Designing a minibinder for Caldisphaera uridine phosphorylase

Target, uridine phosphorylase from Caldisphaera: MKKVYHLDADEVPNRVIIMGDPQRVINLSLLLENPVEISKSRNLFIYKGYYNNKEVALASHGIGGPSAAIVIEELIKLGANVLIRLGTVGSLKKEIDVGDVIIPTGASYWHGGAGLGMYFNNICPPTNPSYDLVYDLIKEINNNQIRYHVGSIFSSDSFYAEKDYIDILIKLNFIGIEMECATLFAISNLRGVKSACSLVTSNNLIKGTKGDYNDVVKRIAKIILNVITSN

Starting binder: GDDDDDEQLAKFREFLKDFIQVNRDELKEAIKEIAKDSKDSEKLKKKLDNPEDFVDSFSDEQAKELKELFNNFDDFTFESLALLLLKMA

The two are predicted to dock like this:
Amino acid sequence: MKKVYHLDADEVPNRVIIMGDPQRVINLSLLLENPVEISKSRNLFIYKGYYNNKEVALASHGIGGPSAAIVIEELIKLGANVLIRLGTVGSLKKEIDVGDVIIPTGASYWHGGAGLGMYFNNICPPTNPSYDLVYDLIKEINNNQIRYHVGSIFSSDSFYAEKDYIDILIKLNFIGIEMECATLFAISNLRGVKSACSLVTSNNLIKGTKGDYNDVVKRIAKIILNVITSN
Amino acid sequence: GDDDDDEQLAKFREFLKDFIQVNRDELKEAIKEIAKDSKDSEKLKKKLDNPEDFVDSFSDEQAKELKELFNNFDDFTFESLALLLLKMA
């Protein structure tokens, strides 16, 4: 009898890095010692291995709050208690360039959205990361001389409808827009587990710039691995 | 032991199948850069369309050589993988 319905694994390491793209999961698993596939159904890949002599998993969560909610819930049921999302983000600030990192201190989402609409019985959930993880991420990022920014982000449900809301999101002082951090934060807080996001800026929505950020993704993956294995 | 080494090689073969499947376009581009439109290039590109059969066709020695390439992640390139696969073909 399976513990969960969508992931193939019977258990996972307590330390998990999640990301939307299954290609990134597979490629970054090369950073782990002795990587092994433990889930693949529906392209919900999980690879586990060792980093700094501690067991870690890399897991894909797909696109959007409903998919992320399923994967986050199932990872927690399978033993995860620290979840860090490595993702990409669109910048809503002129000064936040492609390749800069955003470490959110909170995430807003569309009312009833983010896969959260049926969870909280009309109570607006807390959508904050774990302070200790944010502190450790910033400290490690500084030690590696990566430009970073801290602030509030918006987790959108509707990639193609976002254009109509960019001006108001800027006016409301969001620094970035992506699609899954609010889901992660809210569900993690509900289930009493730790979470954070580390987001690489893929484009600047004010300047209209985009560029190659793959080297930064690799550097941030190593930073997240150091943070999640430092205890 | 030898049983532990065999298990690790089997796990690497499964990883390599996944890796080729998700990086097929990048690997085909690297092969094109190295070998242009040669018969070896076209033959290898076709094999990449079925990663399961392609990886299953490797000897244990070939799989170990490929595994060594992946152990050096910071030095890894699609060109280095393409060169090795062309040599094995």

Every structure and binding change described here is a computational prediction, not an experimental observation.

What does D74V do in a loop of the starting binder?

Prediction: Binding is much weaker. The binder's Asp74 forms a salt bridge with target Lys222, whereas the valine variant cannot be placed on the target with confidence. Losing the negative charge opposite that lysine is a likely cause. The starting sequence remains the working design, against which each step is compared.

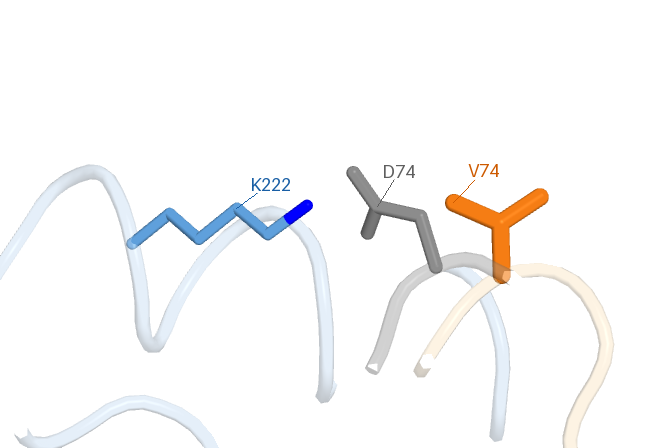
D74V near target Lys222, with the old side chain gray, the new one orange and target residues blue. Only one of the repeated predictions is pictured each time, with dashes for its possible hydrogen bonds; the discussion ignores those that don't recur across predictions.

How does V22Q, in the binder's first helix, fare?

Prediction: The variant is far inferior by the score. Val22 rests against target Gln23 and Ile26 and makes a backbone hydrogen bond to that glutamine. With Gln22, the binding arrangement becomes uncertain. A compact nonpolar side chain probably fits here better than a longer, polar one, so Val22 stays.

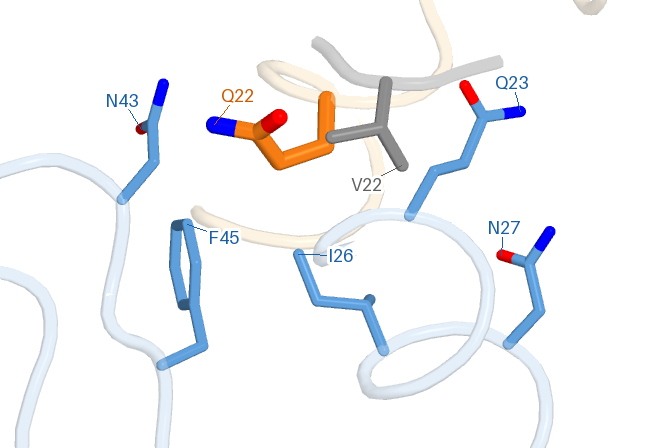
V22Q with target Gln23, Ile26, Asn27, Asn43 and Phe45.

What follows from E26D+I31V, which shortens two side chains in that helix?

Prediction: Binding weakens. The binder's Glu26 hydrogen-bonds to target Gln23, while its Ile31 has no consistent contact, and the variant yields no reliable complex. Aspartate may fall short of the glutamine, but the two substitutions cannot be judged separately. Neither is kept.

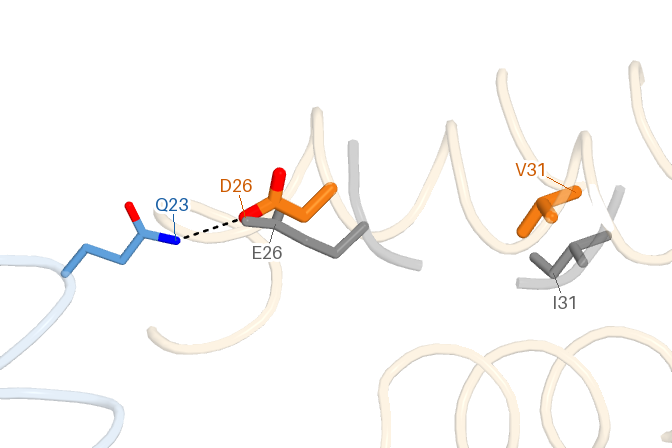
E26D+I31V with target Gln23.

What happens with N23R in the same helix?

Prediction: Binding is far weaker. The binder's Asn23 hydrogen-bonds to target Gln23 and Asn27, and with arginine no dependable placement emerges. A short amide can both donate and accept hydrogen bonds, a role that a long, charged donor probably cannot fill. Asn23 stays.

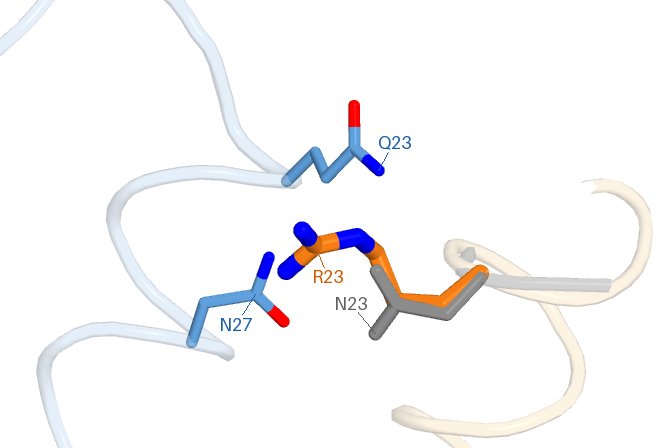
N23R, laid onto the earlier design's pose, with target Gln23 and Asn27.

How does F70M, in the binder's fourth helix, compare?

Prediction: It is superior by the score. Methionine leans on target Leu30 just as phenylalanine does. Elsewhere, the binder's Phe15 gains contact with target Ser29 and Pro35, and its Phe76 reaches Leu30. The flexible methionine may let these neighbors settle more closely. F70M enters the working design.

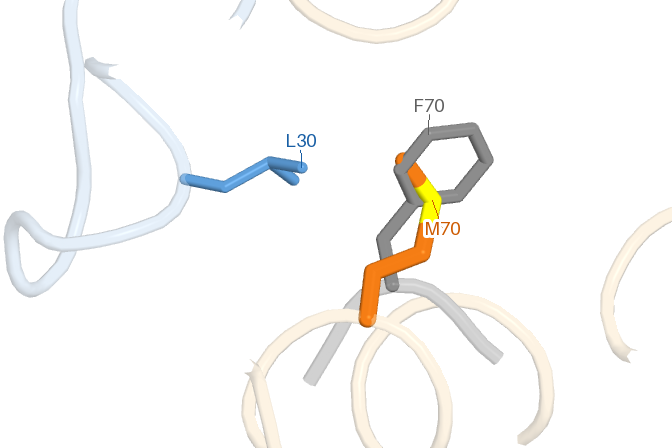
F70M with target Leu30.

What is the effect of D74I in the binder's loop?

Prediction: Binding becomes much weaker. Isoleucine cannot reproduce the salt bridge from Asp74 to target Lys222, and how the variant would sit is unclear. As with valine, a branched hydrocarbon seems a poor partner for the lysine's charge. The substitution is dropped.

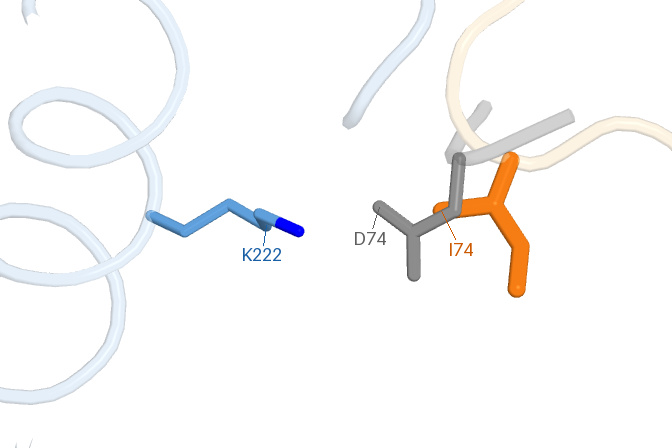
D74I, laid onto the earlier design's pose, with target Lys222.

What about Q8K+I31V, both in the first helix?

Prediction: Binding is about the same. Lys8 touches target Asn34 as Gln8 does, and binder position 31 has no lasting contact with either side chain. This hints that E26D accounts for the earlier loss with E26D+I31V, though it does not prove it. The working design is unchanged.

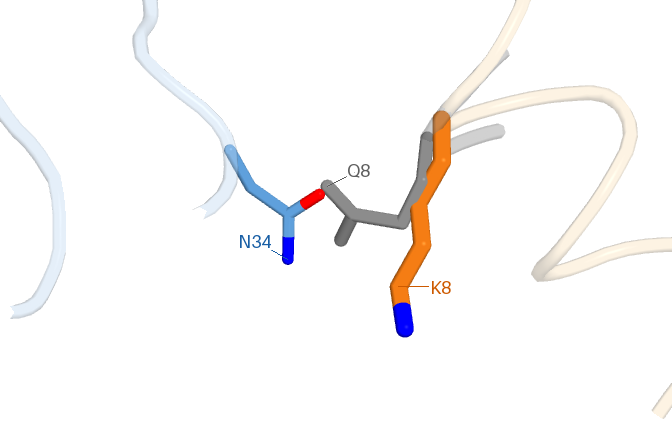
Q8K with target Asn34.

Where does E26L leave the binder?

Prediction: It is inferior by the score. In the working design, the binder's Glu26 only grazes target Gln23, and leucine makes no persistent contact. A long polar side chain may suit this spot, since leucine lacks the polarity and aspartate the reach. Glu26 stays.

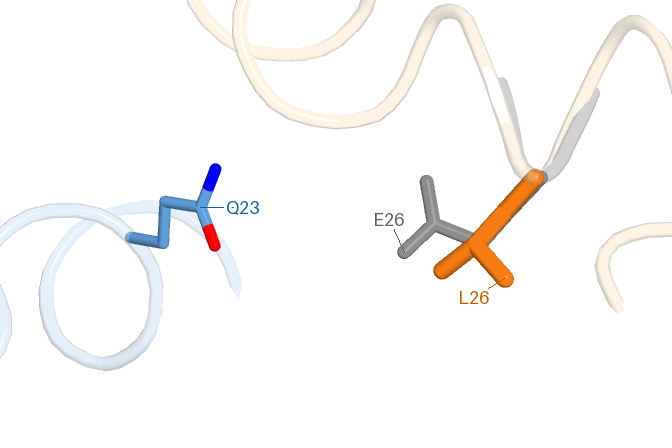
E26L with target Gln23.

What does D74E, which lengthens the loop's acidic side chain, do?

Prediction: Binding is weaker. Both aspartate and glutamate form the salt bridge with target Lys222, so the contacts do not explain the loss. Taken with valine and isoleucine, this suggests that both charge and short length matter. Asp74 is retained.

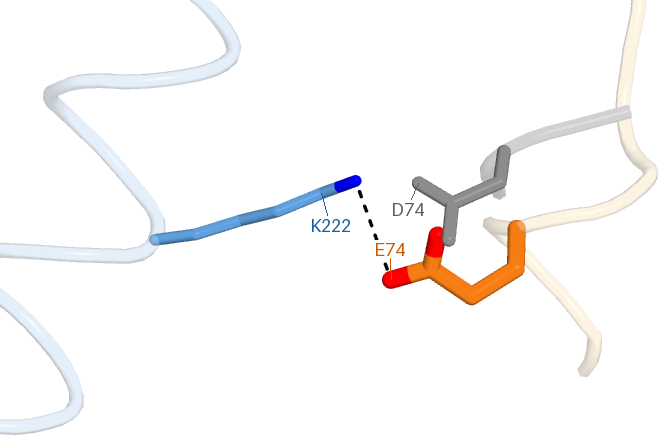
D74E with target Lys222.

How does F15L+N71Q, spanning the first and fourth helices, fare?

Prediction: Binding is much stronger. Phe15 contacts target Ile26, Ser29, Leu30, Pro35 and Tyr47, and the smaller Leu15 keeps only Leu30, Pro35 and Tyr47. Asn71 has no regular partner, while the longer Gln71 brushes target Leu30, Leu32 and Pro35. The binder's Asp18 also stops packing against target Tyr47.

Leucine may fit this largely nonpolar patch more easily, or glutamine's reach may help, but neither can take the credit alone. Both join the working design.

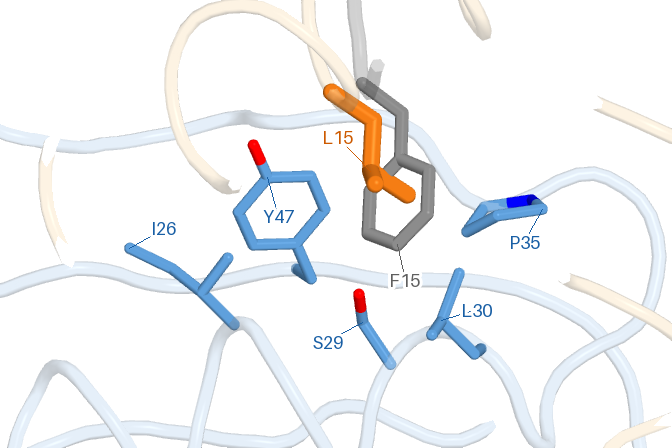
F15L with target Ile26, Ser29, Leu30, Pro35 and Tyr47.

What comes of Q8L+D74E+F76L, in the first helix and the loop?

Prediction: The combination is inferior by the score. Leu8 still meets target Asn34, and Glu74 still pairs with target Lys222. Phe76 lies against target Leu30, but Leu76 only skims Leu30 and Lys218. The binder's Leu15 also loses Leu30, and its Phe73 loses Lys222.

Looser nonpolar packing may contribute, although D74E already weakens predicted binding on its own. None of the three is kept.

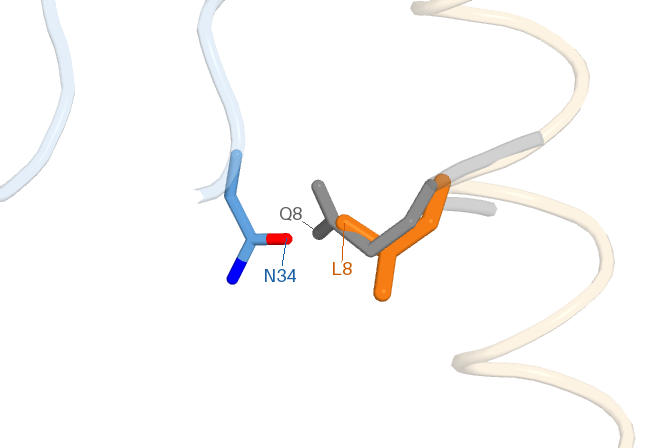
Q8L with target Asn34.

What does D74V do now that the working design carries F15L+F70M+N71Q?

Prediction: Binding is again far weaker. The salt bridge from Asp74 to target Lys222 gives way to a complex that cannot be modelled confidently. The gains elsewhere apparently do not make up for this charge pair, so aspartate stays.

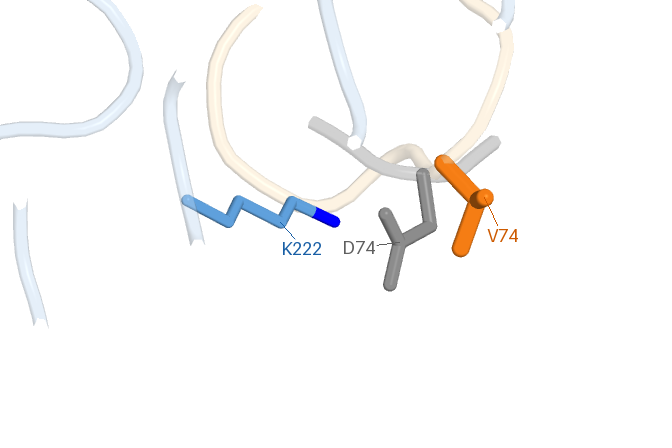
D74V with target Lys222.

How does E14T, in the first helix, compare?

Prediction: Binding strengthens. Glu14 makes only glancing contact with target Tyr47, whereas Thr14 sits against target Glu37. A small neutral side chain plausibly approaches that acidic residue more easily than another glutamate can. E14T is carried forward.

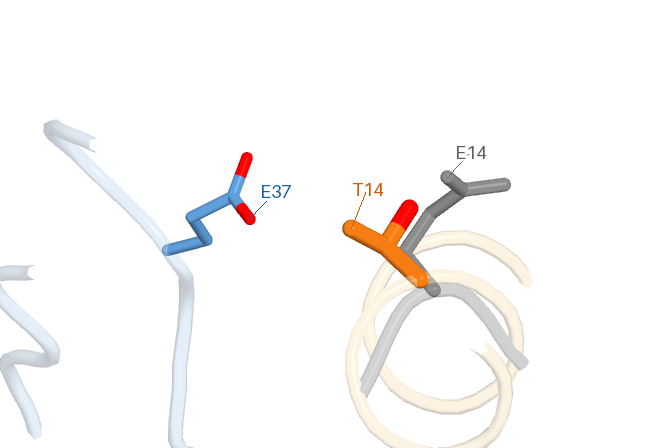
E14T with target Glu37.

What is the effect of K87A in the binder's fifth helix?

Prediction: Binding is essentially unchanged. Neither lysine nor alanine holds a contact with the target, which probably explains why the choice matters little. The working design keeps Lys87.

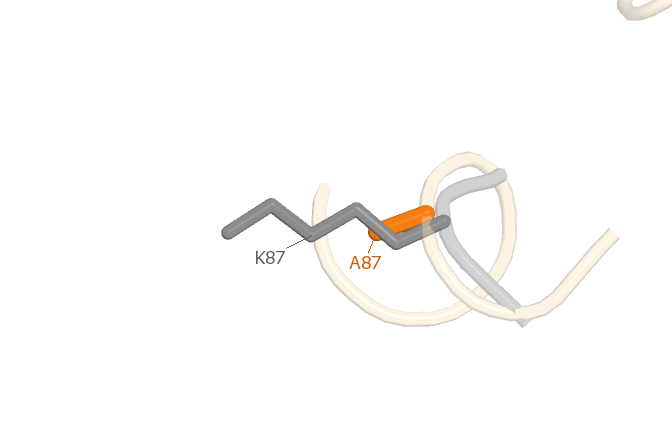
K87A, with no target residue close enough to be drawn.

What happens with Q8R+K11N+I34V, all in the first helix?

Prediction: The variant is superior by the score. Arg8 keeps the contact with target Asn34 and Asn11 the contact with target Val36, while binder position 34 has no stable contact before or after. Elsewhere, Leu15 trades target Leu30 for Ile26 and Ser29, and Gln71 gains a hydrogen bond to the backbone of target Leu30.

A small shift in how the binder sits may underlie the gain, but no single substitution can be credited. All three are kept.

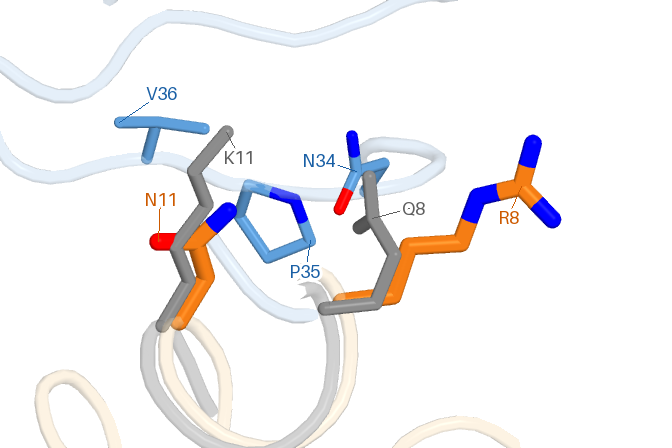
K11N and Q8R with target Asn34, Pro35 and Val36.

The best design overall carries Q8R+K11N+E14T+F15L+I34V+F70M+N71Q. Its predicted binding is much stronger than the starting binder's, and its interface is modelled with confidence.

Final binder: GDDDDDERLANFRTLLKDFIQVNRDELKEAIKEVAKDSKDSEKLKKKLDNPEDFVDSFSDEQAKELKELMQNFDDFTFESLALLLLKMA

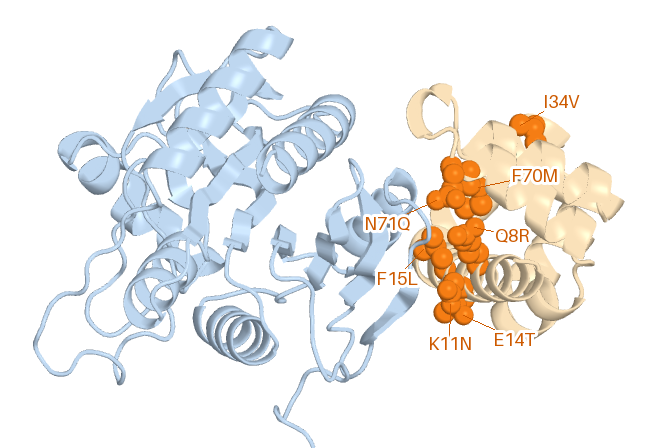
The whole final complex, with the target pale blue, the binder pale orange and side chains that differ from the start as orange spheres.

For this target, the predictions favor nonpolar cover over the helical patch around Ile26, Leu30 and Leu31. The binder supplies it through Leu15, Phe19, Val22, Met70, Phe73 and Phe76. Position 22 does better with compact valine than with glutamine, and position 70 with flexible methionine than with phenylalanine. Leu15 is favored together with Gln71, whose amide reaches the backbone of target Leu30 and Leu32.

Around that patch, the predictions favor polar side chains of the appropriate length: binder Asp74 opposite target Lys222, Asn23 opposite Gln23 and Asn27, Glu26 near Gln23, and neutral Thr14 beside Glu37. Binder Asp18 hydrogen-bonds to target Tyr47, though no substitution tests its importance. The predictions argue against valine, isoleucine or even glutamate at binder position 74, glutamine at 22, arginine at 23, leucine at 26, and a glutamate at 14 near the target's acidic Glu37.